# Shaping an antibody against an ArsR/SmtB family transcription factor

The surface this antibody Fv covers on its target, an ArsR/SmtB family transcription factor from Roseibium, is mostly helical and mixes aromatic, aliphatic and charged side chains. All structures and binding changes here come from computation, not experiment.

Target sequence: MIENDIFRALADPTRRSIFEKLANGGKNASELRQGMEISQPAMSQHLAILRKAQLVREERQGRFVNYSVDPKGVTHIAQWFAKYRAFWPARVEALKDLLKEMDQ

Starting design: VH: QVQLVQSGAEVKKPGASVKVSCETSGYHVLLFGISWVRQAPGHGLEWMGWILFAADITNYAQKLQGRVTMTTDTSTSTAYMELRSLRSDDTAVYYCARSFIFDPVLKYWGQGTLVTVSS VL: DIQMTQSPSSVSASVGDRVTITCRASQGISDELAWFQHKPGKAPKLLIYAASTLYSGVPSRFSGSGSGTDFTLTISSLQPEDFATYYCQQLYSAPYTFGQGTRLEIK

Co-folded model of the target and the binder:
Amino acid sequence: MIENDIFRALADPTRRSIFEKLANGGKNASELRQGMEISQPAMSQHLAILRKAQLVREERQGRFVNYSVDPKGVTHIAQWFAKYRAFWPARVEALKDLLKEMDQ
Amino acid sequence: QVQLVQSGAEVKKPGASVKVSCETSGYHVLLFGISWVRQAPGHGLEWMGWILFAADITNYAQKLQGRVTMTTDTSTSTAYMELRSLRSDDTAVYYCARSFIFDPVLKYWGQGTLVTVSS
Amino acid sequence: DIQMTQSPSSVSASVGDRVTITCRASQGISDELAWFQHKPGKAPKLLIYAASTLYSGVPSRFSGSGSGTDFTLTISSLQPEDFATYYCQQLYSAPYTFGQGTRLEIK
């Protein structure tokens, strides 16, 4: 389901970092790589995974591609937290553990 | 640029309440949470609790349970912390700090709000 | 609640000195520890997270190490601007508690 796809995409700590950077404002791939020790092909692969999960969208501005957070992904994440509100904060800790396990 | 701007200093009497605001710059606020941290004169930093914009999910320090309420207004990208039944030992600088919804690391901080409780 | 105990409570040092501050957790917290610098009249400033990861813009003379229960912050060569109070914070489990602080003073 879409929720499962989203959390699988965010199981990778590098993808979580990319998503957090984009949550602070739209960026091109070169700007995203600043301060990260990953190659351009690796960044492109991460962005493709995030886009397929509807977390990130791209927009062409001339010959450059600008990435930003996809509003659909934001909505699904927010709905997930609202759905399980009664189980927080224990739920937050379980999510952290799940993300670590899925990265393995 | 991420900025957190807090409301101004307040002077209160014991037994009153205070409500401090923390406005974050425009962006995807539903992906973030706000923690509140205070420092009394001569004391260290004390974590008070946090709130997520996404669902008003809160977690309060047990010491403050029953006296603190944290809320958000997503339309104005603003978080609030209300502390009731104020005592003199609630005199402190109150900070808000922002974290990503999946990572509680406090990267961005407000400027602080001094709350003075005196008779 | 996870309690964080810092040592020493204060330290006197000179510019150019190497200073080590320790932080101990009352239970294992993996690498989920952050260090902050706090100066009077200013907001706390993140230095290190995940025990050893230097936050963007923080000078390389700052470093962190440790995992589990015992953590250290090291300043390799003190500068005048480093005199401040330092706090550790565990991020393993809410409530996300701070250590009591270590005040670093000029000798």

The prefixes H: and L: mark the antibody's heavy and light chains, and unprefixed residues belong to the target. Numbering is sequential along each chain. Each variant is built on and compared with the current lead, initially the starting design.

## 1. H:L31V

What happens when this CDR-H1 leucine becomes valine?

Result: Predicted affinity decreases. H:Leu31 nestles against Phe19, Ala23, Val69, Val74 and Ile77. The variant cannot be placed reliably, but valine may be too short to fill this hydrophobic patch.

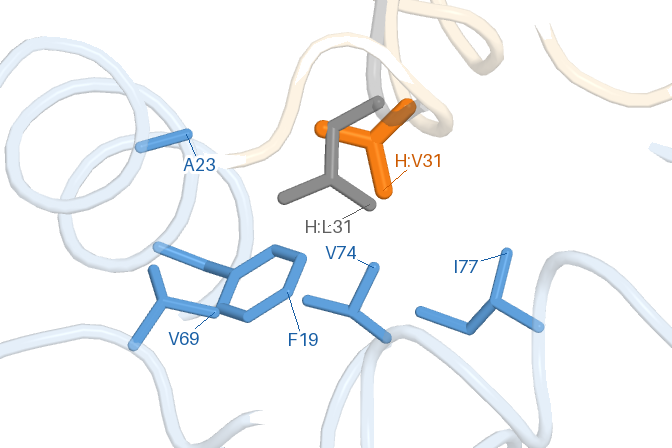
H:L31V, with the old side chain in gray, the new in orange, and target residues Phe19, Ala23, Val69, Val74 and Ile77 in blue. The close-ups each come from a single predicted structure, whose polar contacts are dashed; only those that persist from model to model count as bonds in the text.

## 2. H:L52T + H:F100N + L:A94G

How do smaller residues in CDR-H2, CDR-H3 and CDR-L3 fare?

Result: The calculation strongly disfavors them and finds no dependable binding mode. In the current lead, H:Leu52 rests on Phe81, H:Phe100 lies against Phe19 and Glu20, and L:Ala94 grazes Glu93. Lost hydrophobic packing is plausible, though no replacement can be singled out.

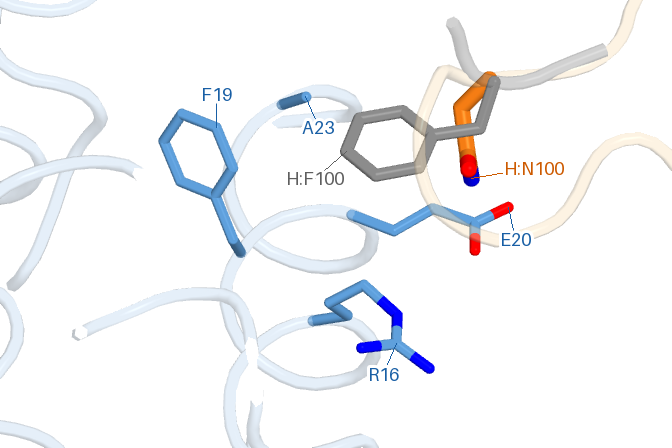
H:F100N, overlaid on the earlier pose, with Arg16, Phe19, Glu20 and Ala23.

## 3. H:H28Q

What does glutamine do in place of this CDR-H1 histidine?

Result: Predicted affinity is about the same, and histidine stays. Glutamine keeps the contact with Val69 but gives up Ala23, suggesting that the latter matters little here.

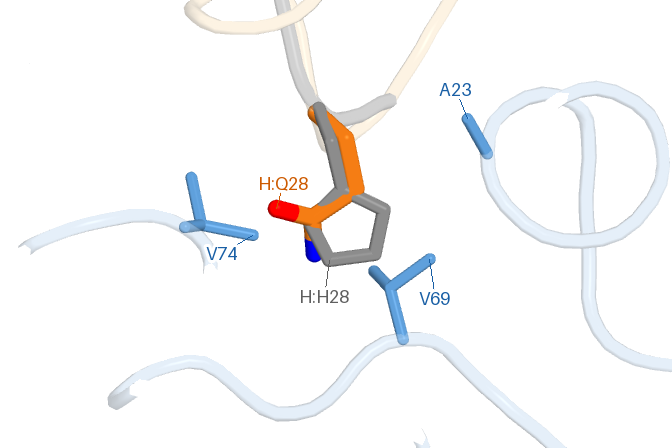
H:H28Q beside Ala23, Val69 and Val74.

## 4. H:W50M

What if methionine replaces this CDR-H2 tryptophan?

Result: The variant is a better predicted binder and becomes the current lead. H:Trp50 only brushes Val92, and methionine makes no lasting target contact, so the contacts do not explain the gain.

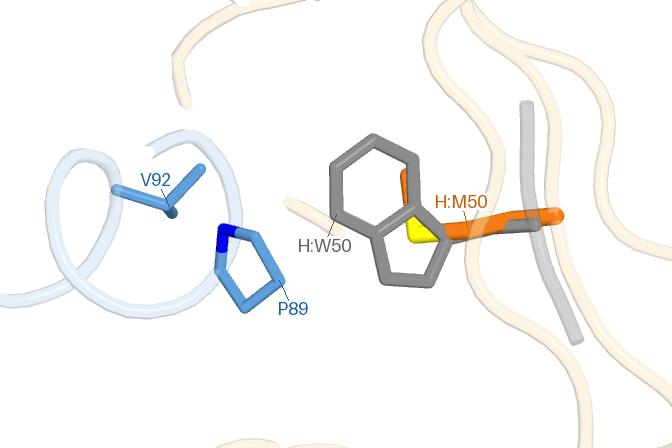
H:W50M with Pro89 and Val92.

## 5. H:I101A

What follows from trimming this CDR-H3 isoleucine to alanine?

Result: Predicted affinity decreases sharply. H:Ile101 presses against Phe81, whereas the variant has no trustworthy placement. A lone methyl group probably leaves a gap against this nonpolar surface.

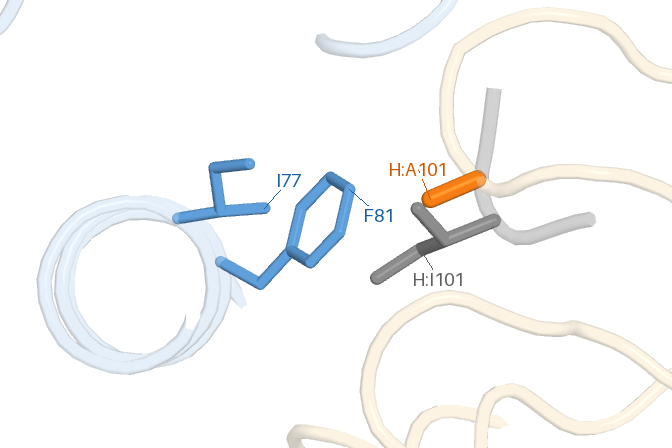
H:I101A with Ile77 and Phe81.

## 6. H:R98W

How does tryptophan compare with arginine at the base of CDR-H3?

Result: It is predicted to weaken binding greatly. H:Arg98 hydrogen-bonds to Asn24. The variant's geometry is uncertain, but a rigid indole may be unable to reproduce that bond or fit the same space.

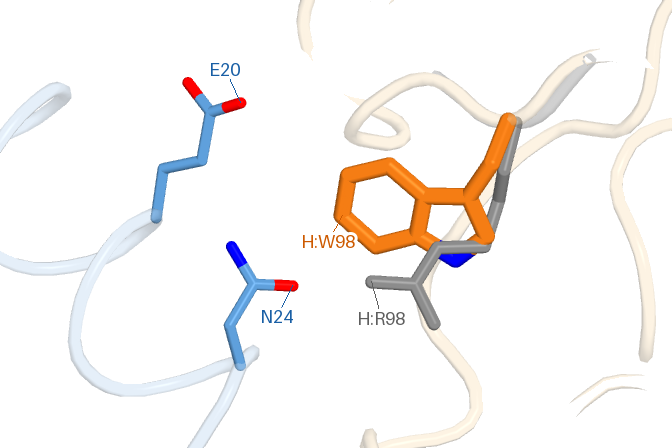
H:R98W, overlaid on the earlier pose, with Glu20 and Asn24.

## 7. H:K107Y

What happens when this CDR-H3 lysine becomes tyrosine?

Result: The variant is a far poorer predicted binder, with no reliable docked structure. H:Lys107 forms a salt bridge with Glu20, and neutral tyrosine cannot, which likely accounts for the loss.

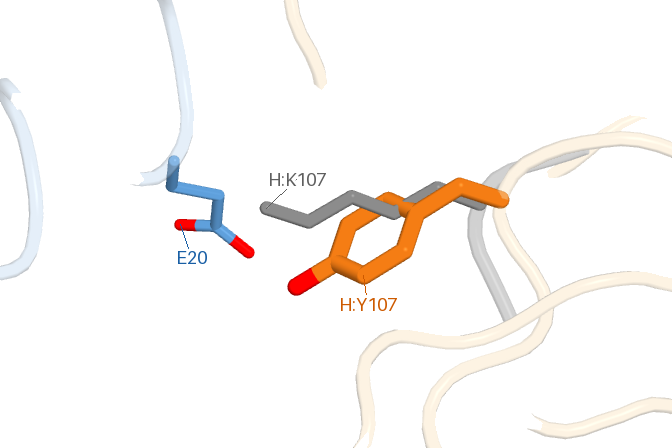
H:K107Y with Glu20.

## 8. H:A55Q

How does a longer, polar side chain fare at this CDR-H2 position?

Result: The calculation disfavors it. Both residues touch Ala82, but alanine's backbone hydrogen bond to Arg85 disappears. Accommodating glutamine may shift the loop.

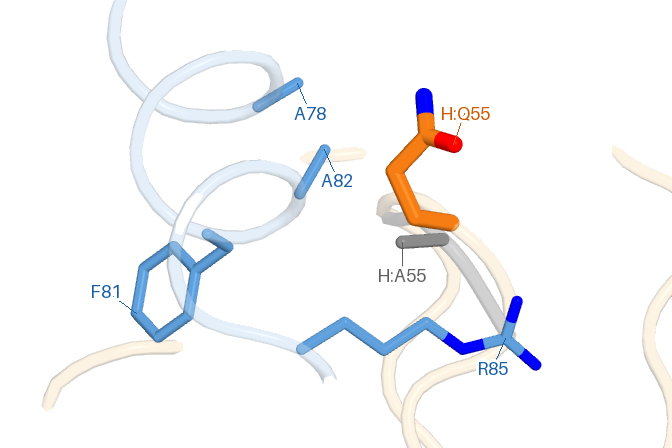
H:A55Q with Ala78, Phe81, Ala82 and Arg85.

## 9. H:L31Y + H:L52D + H:F102Y

What comes of tyrosines in CDR-H1 and CDR-H3, with aspartate in CDR-H2?

Result: Predicted affinity decreases steeply. In the current lead, H:Leu31 contacts Phe19, Val69, Val74 and Ile77; H:Leu52 meets Phe81 and Trp88; and H:Phe102 sits among Leu10, Ile77, Phe81 and Leu95. Burying hydroxyls and a carboxylate there could be costly, but the variant's arrangement is unresolved and the effects cannot be separated.

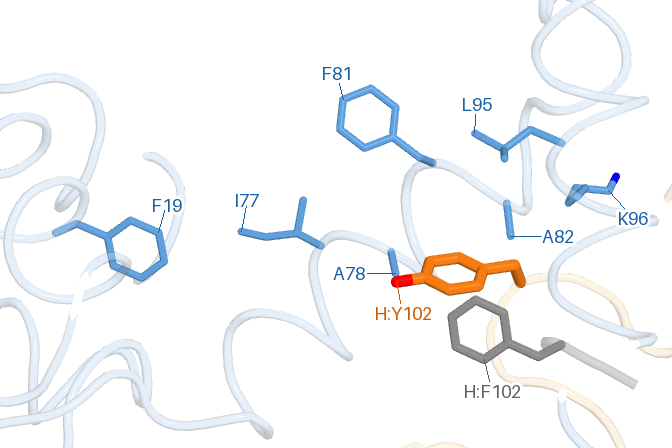
H:F102Y with target residues including Phe19, Ile77, Phe81 and Leu95.

## 10. H:L52K

What does lysine do at that same CDR-H2 position?

Result: It is predicted to strengthen binding, and it joins H:M50 in the current lead. Lysine keeps leucine's contact with Phe81, perhaps through its hydrocarbon stem, but loses Trp88, while H:Ile57 loses Arg85. These changes leave the improvement unexplained.

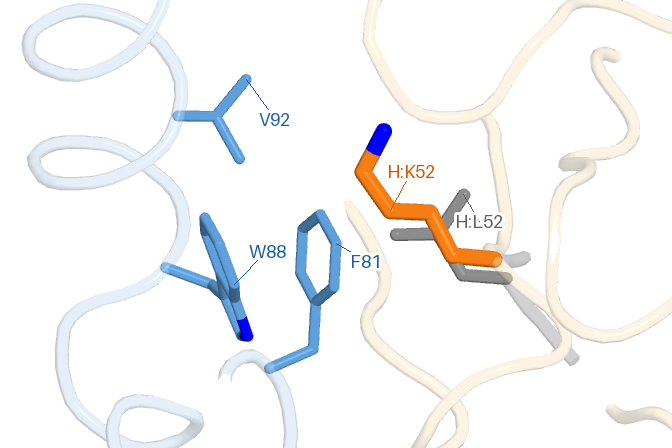
H:L52K with Phe81, Trp88 and Val92.

## 11. H:Y27H + H:I101M + L:Y92R

How do these replacements in CDR-H1, CDR-H3 and CDR-L3 fare together?

Result: The calculation favors the combination, and all three enter the current lead. Where H:Ile101 met Phe81, flexible methionine reaches Leu10, Phe19 and Ile77. L:Tyr92 only skimmed Glu93 and Lys96, whereas arginine makes a salt bridge with Asp97 and a backbone hydrogen bond to Lys96. H:His27, like the tyrosine, scarcely meets Ala23.

Neighbors adjust too: H:His28 gains Val74, H:Lys52 gains Trp88 and H:Ile57 regains Arg85, while H:Leu31 loses Val69 and H:Phe102 leaves Leu10 and Ile77. The new packing and charge pairing may both help, but neither is tested alone.

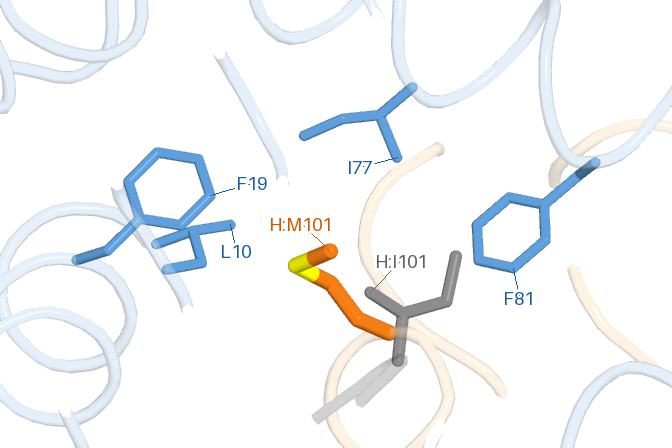
H:I101M with Leu10, Phe19, Ile77 and Phe81.

## 12. H:M50E + H:I57L + H:K107Y

What happens when two CDR-H2 replacements accompany H:K107Y?

Result: This is a much poorer predicted binder, with no convincing placement. In the current lead, H:Met50 grazes Trp88, H:Ile57 lies against Phe81, Arg85 and Trp88, and H:Lys107 pairs with Glu20. Variant 7 suggests that losing the lysine could suffice, leaving the other replacements' effects unknown.

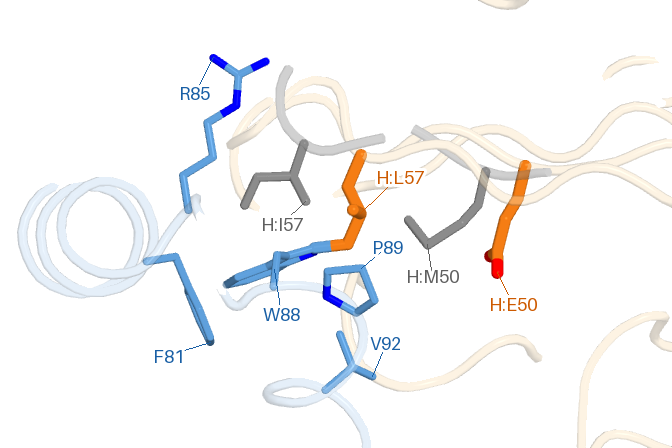
H:I57L + H:M50E with Phe81, Arg85, Trp88, Pro89 and Val92.

## 13. L:S30E

What does a negative charge do at this CDR-L1 position?

Result: Predicted binding is essentially unchanged, so serine stays. Its glancing contact with Lys100 becomes a salt bridge, but glutamate also approaches the negative Asp97. Attraction and repulsion may cancel.

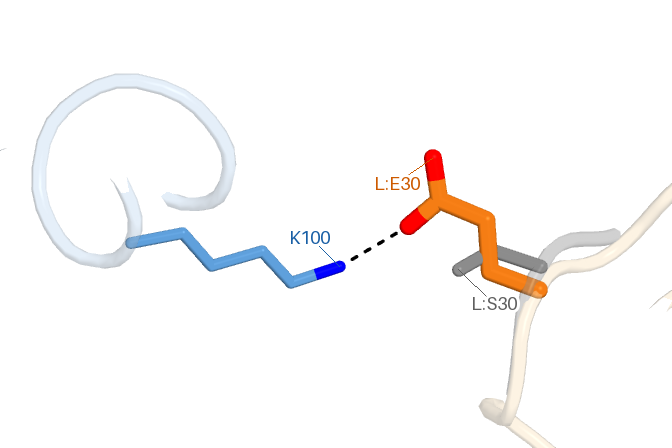
L:S30E with Lys100.

## 14. H:Y108F

What if this CDR-H3 tyrosine loses its hydroxyl?

Result: The calculation has no clear preference, and tyrosine is kept. Either ring only brushes Asn24, so the hydroxyl probably contributes little.

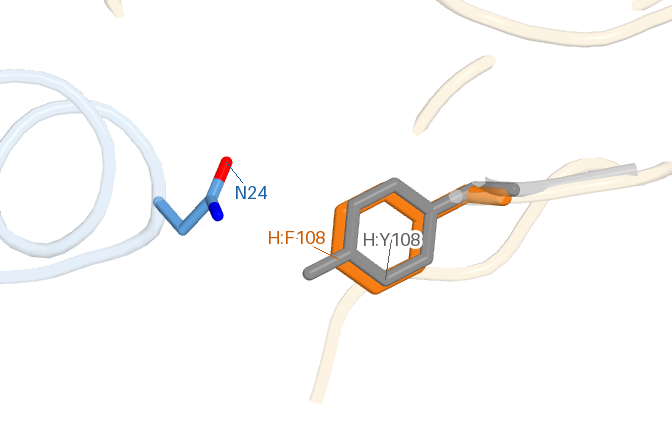
H:Y108F with Asn24.

## 15. H:A54L

How does leucine compare with this CDR-H2 alanine?

Result: It is predicted to weaken binding severely and is discarded. Both residues contact Ala78 and Phe81, but H:Leu30 now loses Ala78, H:Ala55 loses Ala82 and H:Ile57 loses Phe81. The extra bulk seems to displace these neighbors, outweighing new contacts of H:Phe102 with Phe81 and L:Ser93 with Glu93.

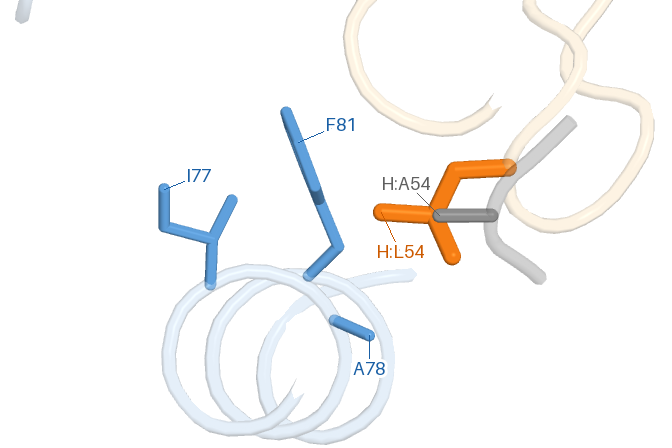
H:A54L with Ile77, Ala78 and Phe81.

## What this target wants from a binder

The best design is variant 11, a far better predicted binder than the start, with a confidently modelled interface. It carries H:Y27H + H:W50M + H:L52K + H:I101M + L:Y92R.

Final design: VH: QVQLVQSGAEVKKPGASVKVSCETSGHHVLLFGISWVRQAPGHGLEWMGMIKFAADITNYAQKLQGRVTMTTDTSTSTAYMELRSLRSDDTAVYYCARSFMFDPVLKYWGQGTLVTVSS VL: DIQMTQSPSSVSASVGDRVTITCRASQGISDELAWFQHKPGKAPKLLIYAASTLYSGVPSRFSGSGSGTDFTLTISSLQPEDFATYYCQQLRSAPYTFGQGTRLEIK

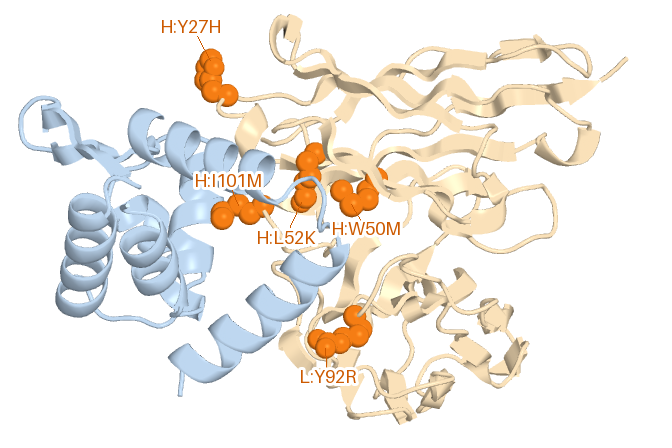
The final complex, with the target in pale blue, the binder in pale orange and side chains that differ from the start as orange spheres.

The predictions favor sizeable nonpolar side chains at the center: H:Leu31, H:Phe100 and H:Met101 around Phe19, H:Ile57 on Phe81 and Trp88, and H:Phe102 against Val92, Leu95 and Leu99. In CDR-H2 they prefer the flexible H:Met50 and H:Lys52, with small H:Ala54 and H:Ala55 close to the helix.

Around that center, they favor polar partners: H:Arg98 for Asn24, H:Lys107 for Glu20 and, on the evidence of a combined variant only, L:Arg92 for Asp97.

They argue against shortening H:Leu31, putting alanine at heavy position 101, enlarging H:Ala54 or H:Ala55, and trading H:Arg98 or H:Lys107 for aromatics. An added salt bridge may bring no predicted gain when a like charge lies beside it.